Client: The site on my target, an anti-sigma factor antagonist from Ignavibacteriota, is largely helical and mixes leucines and valines with serines and charged side chains. How does a nanobody cover the greasy parts while satisfying the polar ones?

The target sequence is: MNFETKHLDDFTIFQLKEKKLDANISGLVKAEVTLLVKGEGDTNLIIDLNDVEACDSSGLSALLVANRLINAVGGKLAIITSSEKILSLIRITQLHRVLFICADVDAAIKEFNNP

The starting nanobody is: EVQLVESGGGLVQPGGSLTLSCAASGFTEDVDLMAWYRQAPGKKRELVAGIVSDRDMYYMDSVKGRFTISRDNAKNSVYLQMNSLRAEDTAVYYCATVVLRGEIVKIVWGQGTLVTVSS

Computed backbone of the complex, before any changes:
């Protein structure tokens, strides 16, 4: 699984470098987020999906698990994507009511600062 | 072909309980996310609750504390236990999942089961 992690003062960026977030990698994504939450101490997380073109039910599961893990430590999760396929999936499933989806890092930072 | 079949709907009085079931068939792979939606007369379909394979459940605020989602992976079935029912819960309830067919992501819907909450 190809990814990059960037630790900043107030949050961490996890950038997935795969074309698909699916059953082949969803377990590895869940494991990596678990390590970031437990090992790094950061409470706010960005999952950057801009390189990701498609997501299935296992991919959505990984995002929902990540959201639960971050919320359990009092943090906020932001998901960055501009993929029309992923955005359409989030809208049709109405998961934008559970997950915070945004276009860029600046929007994510604004959400993290919103009480 | 993937098919979802809901059952367990019916007429119940306010304060009553029902259990909805969703049986899944025709899947070639494990389905990780399953969810319940509902559509009241004259309204758009809305998310109610969902469950992922790691026992992670989520609920909309309107049903939290009253509804419980669960699944039996051996039977490819998902259940919605509805307690303390109110008139506002009257709707056709649908189960759904997301599948990937080649490069196309598709939502699969059941046919729905009607729940009526009325005195």
């Amino acid at each position: 699984m190809n990814f990059e992690t960037k630790h900043l003062d107030d949050f961490t960026i996890f950038q997935l470098k795969e074309k698909k977030l699916d059953a082949n990698i969803s377990g590895l994504v869940k494991a990596e987020v678990t390590l970031l939450v437990k090992g790094e101490g950061d409470t706010n997380l960005i999952i950057d999906l801009n390189d990701v073109e498609a997501c299935d039910s296992s991919g959505l599961s990984a995002l929902l698990v990540a959201n639960r893990l971050i919320n359990a430590v009092g943090g906020k999760l932001a998901i960055i994507t501009s993929s029309e396929k992923i955005l359409s999936l989030i809208r049709i499933t109405q998961l934008h009511r559970v997950l915070f989806i945004c276009a860029d890092v600046d929007a994510a930072i604004k959400e993290f600062n919103n009480p | 072909e993937v098919q979802l079949v809901e059952s367990g709907g019916g007429l119940v009085q306010p304060g009553g309980s029902l259990t909805l079931s969703c049986a899944a068939s025709g899947f070639t792979e494990d389905v990780d996310l399953m969810a319940w939606y509902r559509q009241a007369p004259g309204k758009k379909r809305e998310l109610v609750a969902g469950i992922v394979s790691d026992r992670d459940m989520y609920y909309m605020d309107s049903v939290k504390g009253r509804f419980t989602i669960s699944r039996d992976n051996a039977k490819n079935s998902v259940y919605l236990q509805m307690n303390s029912l109110r008139a506002e819960d009257t709707a056709v309830y649908y189960c759904a999942t997301v599948v990937l067919r080649g490069e196309i992501v598709k939502i699969v819907w059941g046919q729905g089961t009607l729940v009526t909450v009325s005195s």

Consultant: We can judge each variant against the best design so far, the parent. None of these binders has been made or assayed, so all structures and binding effects are predictions. Numbering is sequential along each chain and follows no antibody scheme.

Client: The first trial pairs D32L with I107Q. The binder's Asp32, in CDR1, forms a salt bridge with target Lys30, touches Ser58 and hydrogen-bonds to Ser61. Its Ile107, in CDR3, rests on target Ile92. Is this a predicted upgrade for binding?

Consultant: No, it's a large downgrade, with no reliable bound structure. Both a polar and a nonpolar contact are altered, so the blame can't be assigned.

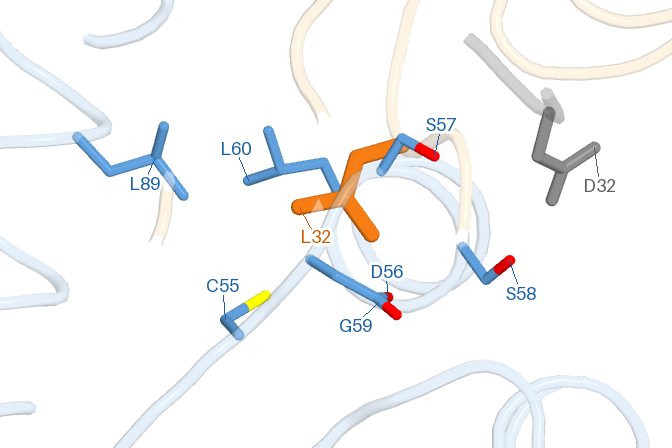
D32L is overlaid on the parent's pose near target Ser57 and Ser58, with the old side chain gray, the new one orange and target residues blue. In every panel, a dashed line is a polar contact in that particular model; a bond that most other predictions lack is treated as absent in the text.

Client: D32E keeps the charge facing target Lys30. It comes with Y58N in CDR2, where the tyrosine lies against target Leu64, Leu95 and Val98. Is this variant a poorer binder?

Consultant: Yes, it is predicted to be far poorer, and its placement is uncertain. The longer acid may fit badly, asparagine may leave the hydrophobic patch uncovered, or both.

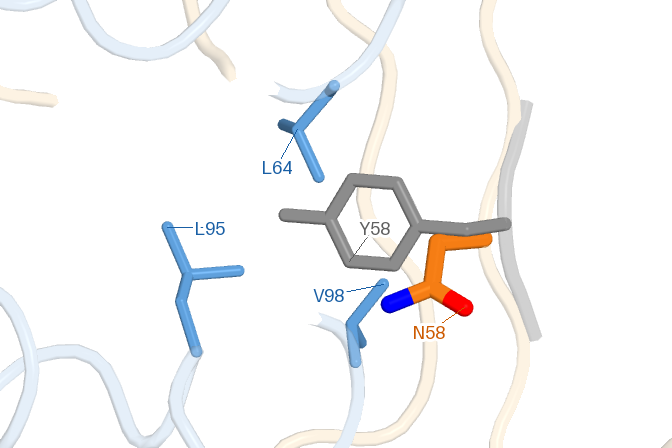
Y58N is overlaid on the parent's pose beside target Leu64, Leu95 and Val98.

Client: D32I removes that charge, while V98I enlarges a CDR3 valine that touches target Leu89. Would the pair bind less well?

Consultant: Yes, much less well by prediction. No trustworthy pose emerges, so the contacts can't separate the two mutations.

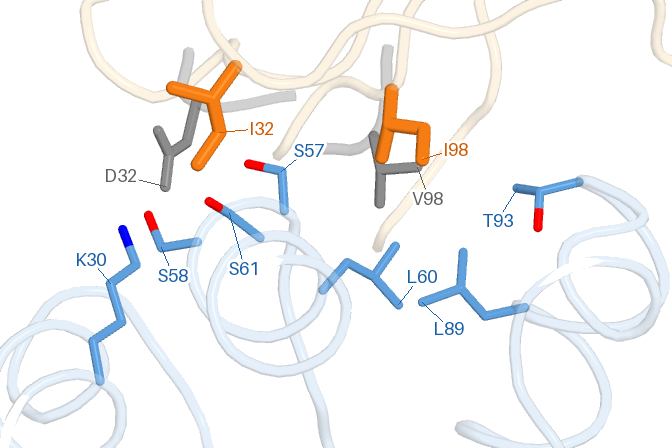
D32I and V98I appear with target Lys30, Ser61 and Leu89.

Client: Now D32I comes with L33F, at a CDR1 leucine that contacts target Leu60 and Leu64. Is that an upgrade?

Consultant: No, computed binding drops steeply, again without a dependable pose. That is a verdict on the pair and tells us little about either mutation alone.

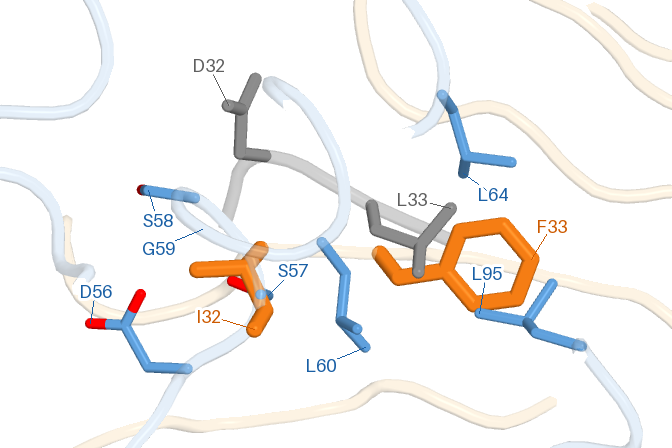
D32I and L33F are overlaid on the parent's pose near target Ser58, Leu60 and Leu64.

Client: Y58F takes the hydroxyl off the ring facing target Leu64, Leu95 and Val98. Is this a poorer binder?

Consultant: No, it is a better binder in the prediction and becomes the parent. Phe58 keeps the same partners, though binder Leu100 loses touch with target Asp56. The nonpolar patch probably suits a ring with no hydroxyl to pull out of water.

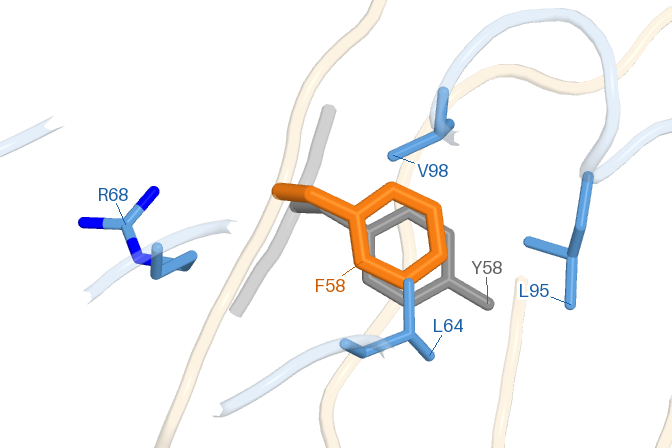
Y58F is shown with target Leu64, Arg68, Leu95 and Val98.

Client: F58W puts a larger ring on that same patch. Would it bind less well?

Consultant: Yes, it is expected to bind less well. Trp58 still reaches target Leu64, Leu95 and Val98, so lost partners don't explain it. The indole may simply be a poorer shape here.

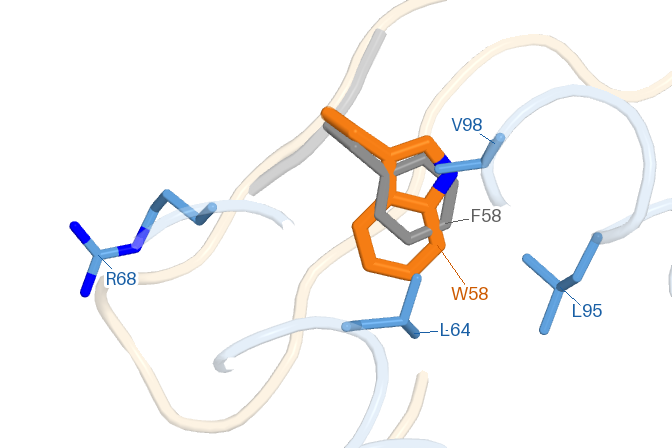
F58W is shown with target Leu64, Arg68, Leu95 and Val98.

Client: In this parent, Asp32 leans on target Ser58 and hydrogen-bonds to it. Is D32Y an upgrade?

Consultant: No, it's a severe predicted downgrade, with no settled binding mode. A bulky neutral ring is probably a poor substitute for a short acid in this polar spot.

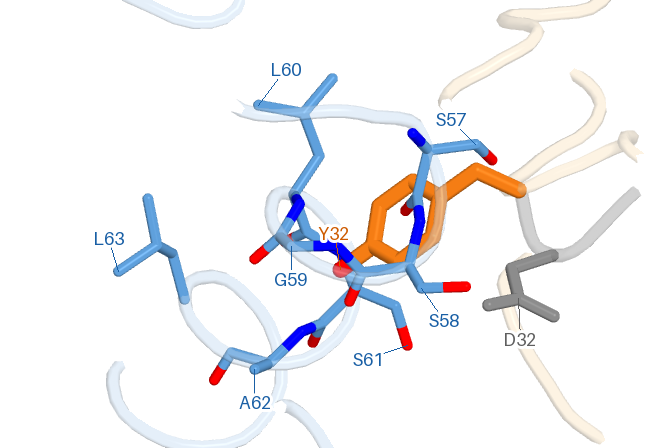
D32Y is overlaid on the parent's pose near target Ser57, Ser58 and Ser61.

Client: Take V31I with R55D. The binder's Val31, in CDR1, only grazes target Ser57, and its Arg55, in CDR2, has no lasting target contact. Is the variant a poorer binder?

Consultant: No, it is modelled as a better one, and both mutations carry forward. Ile31 still grazes and Asp55 has no steady partner. Elsewhere, binder Asp32 gains packing and a hydrogen bond with target Ser61, and binder Val98 meets target Asp56, while binder Ile107 leaves target Thr93. The benefit may be indirect, and neither mutation can claim it alone.

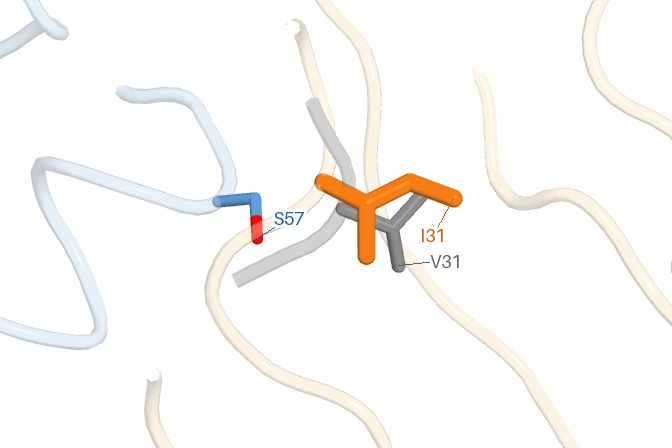
V31I is shown beside target Ser57.

Client: The parent's Asp32 now pairs with target Lys30, touches Ser57, Ser58 and Ser61, and hydrogen-bonds to Ser61 and, through its backbone, Ser57. Would D32I alone bind less well?

Consultant: Yes, far less well in the prediction, which can't place it reliably. Isoleucine is of similar size but has no charge or side-chain hydrogen bonding, suggesting that filling the space is insufficient.

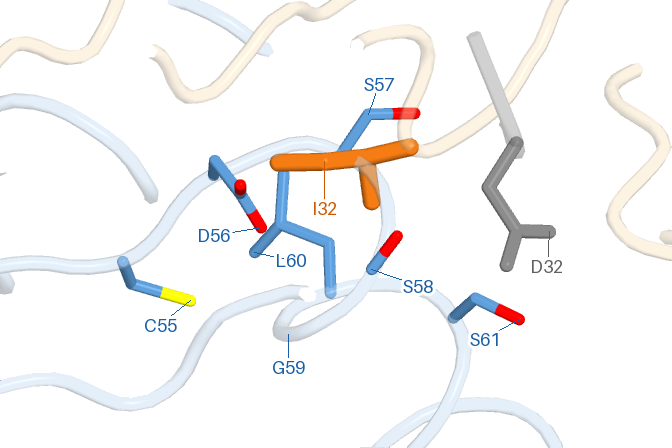
D32I is overlaid on the parent's pose near target Ser57, Ser58 and Ser61.

Client: D32T offers those serines a hydroxyl instead. Is it an upgrade?

Consultant: No, it's a large computed downgrade. Thr32 hydrogen-bonds to the backbone of target Ser57 and Ser58, but target Lys30 loses its salt bridges to both this position and binder Asp54. Polarity alone apparently can't replace the carboxylate.

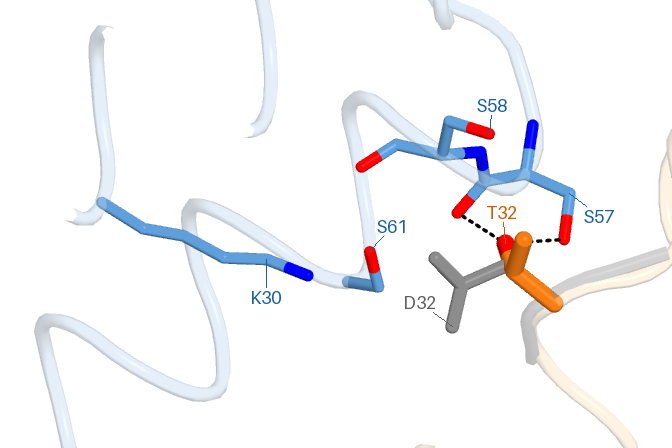
D32T is shown with target Lys30, Ser57, Ser58 and Ser61.

Client: D55E lengthens the CDR2 acid that has no steady partner. Is this a poorer binder?

Consultant: No, it is predicted to be equivalent, so the parent stays. The backbone of Glu55 hydrogen-bonds to target Arg68. Binder Asp32 trades target Ser61 for a hydrogen bond to Ser58, and binder Asp54 loses its bridge to target Lys30. The gains and losses may cancel.

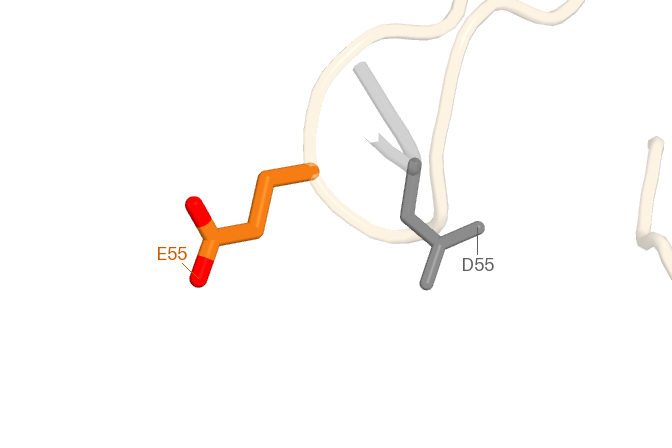
D55E is shown with no target residue near enough to draw.

Client: T97E and V98L both lie in CDR3. Thr97 just brushes target Ser57. Binder Val98 sits against target Asp56, Ser57, Leu60 and Leu89, with a backbone-to-backbone hydrogen bond to Ser57. Would this variant bind less well?

Consultant: Yes, modelled binding is far weaker, and no convincing pose results. Leucine might crowd the backbone pairing, or the new acid might be repelled by target Asp56.

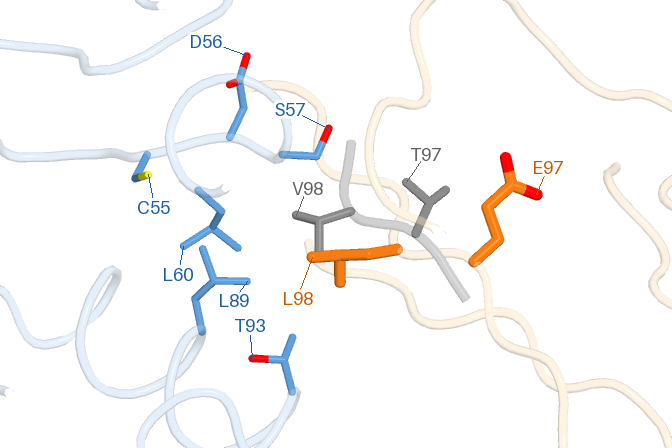
T97E and V98L appear with target Asp56, Ser57, Leu60 and Leu89.

Client: What about L33N with V99H? The binder's Leu33 covers target Leu60 and Leu64 and makes a backbone hydrogen bond to Ser57. Its Val99, in CDR3, hardly reaches target Asp56. Is that an upgrade?

Consultant: No, it's a major predicted downgrade, and the docking is uncertain. A polar amide against leucines is a plausible cost, though the histidine may contribute.

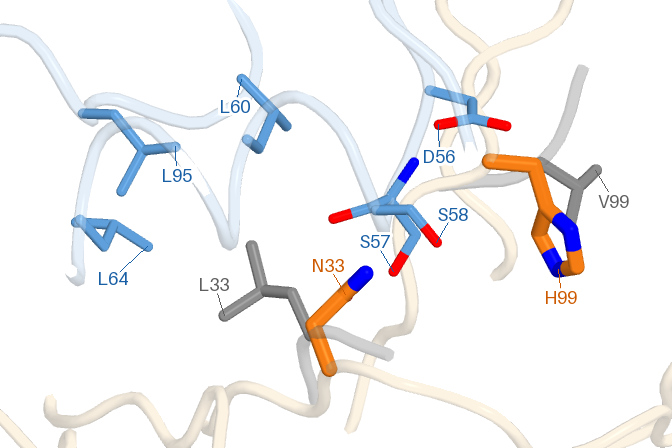
L33N and V99H are overlaid on the parent's pose near target Asp56, Leu60 and Leu64.

Client: I31L changes the residue grazing target Ser57, and F58M replaces the ring on target Leu64, Leu95 and Val98. Is this a poorer binder?

Consultant: Yes, a poorer one by prediction. Both new residues keep those neighbours, while binder Asp54 loses its salt bridge to target Lys30. Flexible methionine may cover the patch less snugly than a ring, but this trial doesn't isolate it.

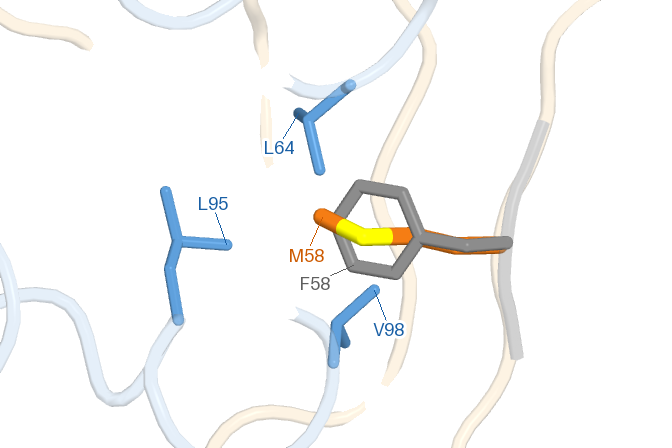
F58M is shown with target Leu64, Leu95 and Val98.

Client: V98N puts an amide where the binder's valine meets target Asp56, Ser57, Leu60 and Leu89. Would it bind less well?

Consultant: Yes, weaker binding is expected. Asn98 hydrogen-bonds with target Ser57 and still touches Leu89, but gives up Asp56 and Leu60. Binder Asp32 also shifts its hydrogen bond from target Ser61 to Ser58. The added polar contact seems not to repay the lost packing.

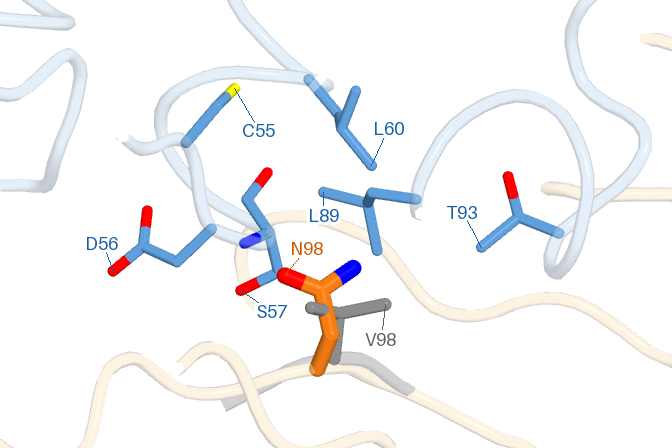
V98N is shown with target Asp56, Ser57, Leu60 and Leu89.

Client: The binder's Ser53, in CDR2, makes only glancing contact with target Lys30. Is S53E an upgrade?

Consultant: No, it's a large downgrade in computed binding. Glu53 does form a salt bridge with Lys30, and other contacts appear, including one between binder Glu46 and target Arg97. However, binder Asp32 loses its hold on target Ser58 and Ser61. The new pairing may disturb a more valuable arrangement.

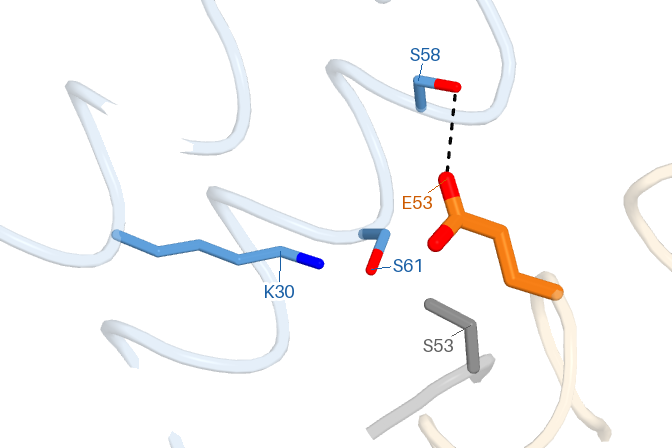
S53E is shown with target Lys30, Ser58 and Ser61.

Client: L33F alone enlarges the side chain lying on target Leu60 and Leu64. Is this a poorer binder?

Consultant: No, it is predicted to bind better and becomes the parent. Phe33 keeps both leucines, adds packing against target Ser57 and Leu95, and pairs backbone to backbone with Ser57. The ring probably covers the hydrophobic surface more fully. Its earlier poor showing likely reflects the accompanying D32I, which is damaging by itself.

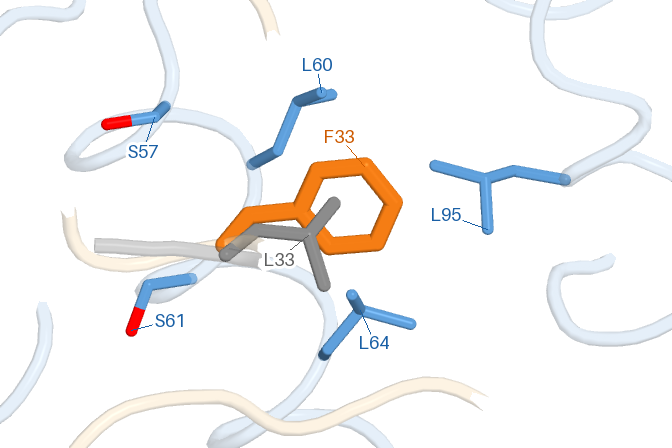
L33F is shown with target Ser57, Leu60, Leu64 and Leu95.

Client: Consider I31E with G102D. The binder's Ile31 skims target Ser57, and the backbone of its Gly102, in CDR3, hydrogen-bonds to target Lys20. Would this bind less well?

Consultant: Yes, less well as modelled. Glu31 still skims Ser57, but Asp102 has no stable contact. Despite some new packing elsewhere, binder Asp32 loses its bridge to target Lys30, and binder Phe33 its backbone bond to target Ser57. The loop may need glycine's flexibility, or an extra acid may unsettle CDR1.

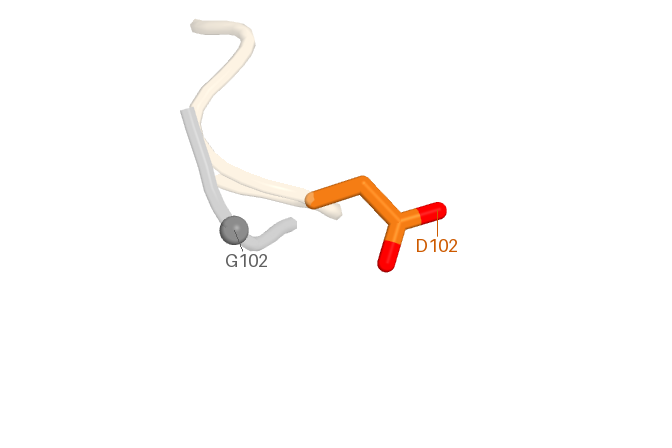
G102D is shown with the parent overlaid on the new pose and no target residue near enough to draw.

Client: D32Q neutralizes the acid facing target Lys30 and the serines, and F33T removes the ring on target Ser57, Leu60, Leu64 and Leu95. Is the pair an upgrade?

Consultant: No, it's a steep predicted downgrade, with no credible pose. Losing the charge, the ring or both could account for it.

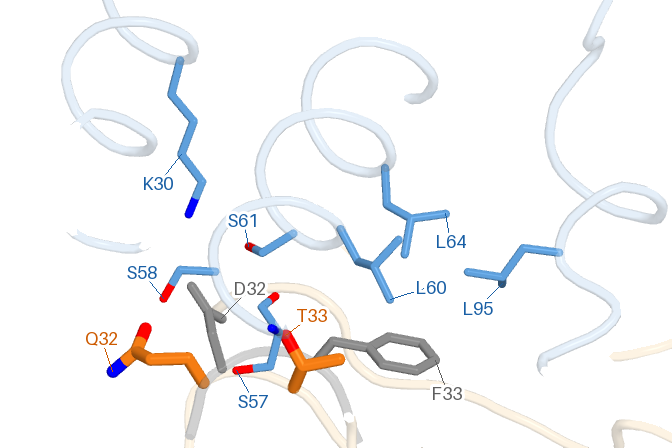
D32Q and F33T are overlaid on the parent's pose near target Lys30, Ser61, Leu64 and Leu95.

Client: Which design comes out best overall?

Consultant: The one carrying V31I, L33F, R55D and Y58F. It is predicted to bind far better than the start, and its interface is modelled with confidence.

Its sequence is: EVQLVESGGGLVQPGGSLTLSCAASGFTEDIDFMAWYRQAPGKKRELVAGIVSDDDMFYMDSVKGRFTISRDNAKNSVYLQMNSLRAEDTAVYYCATVVLRGEIVKIVWGQGTLVTVSS

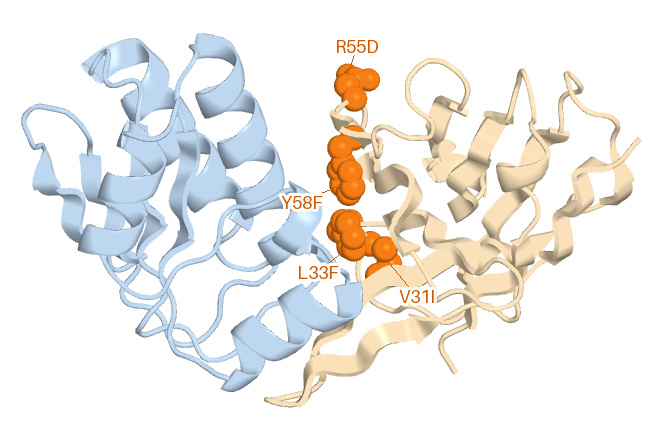
The whole final complex shows the target in pale blue and the binder in pale orange, with side chains that differ from the start as orange spheres.

Client: So what does this target want from a binder?

Consultant: The predictions favor a short acid beside a hydrophobic core. Binder Asp32 supplies the acid, engaging target Lys30 and the nearby serines. Every variant replacing it fares far worse, although only isoleucine, threonine and tyrosine appear as single mutations.

For the core, they favor phenylalanine at binder positions 33 and 58, together covering target Leu60, Leu64, Leu95 and Val98. At binder position 98, they favor compact, nonpolar valine against target Leu60 and Leu89.

Around these, binder Asp56 pairs with target Arg68, and framework residues Tyr37, Arg45 and Leu47 hold target Thr93 and Gln94, though no trial probes them. Ile31 and Asp55 are supported only as a pair, and position 55 tolerates glutamate.

The predictions argue against adding polarity to the core, enlarging the ring at binder position 58, or gaining a salt bridge, as Glu53 does, at the expense of the binder's Asp32 contacts.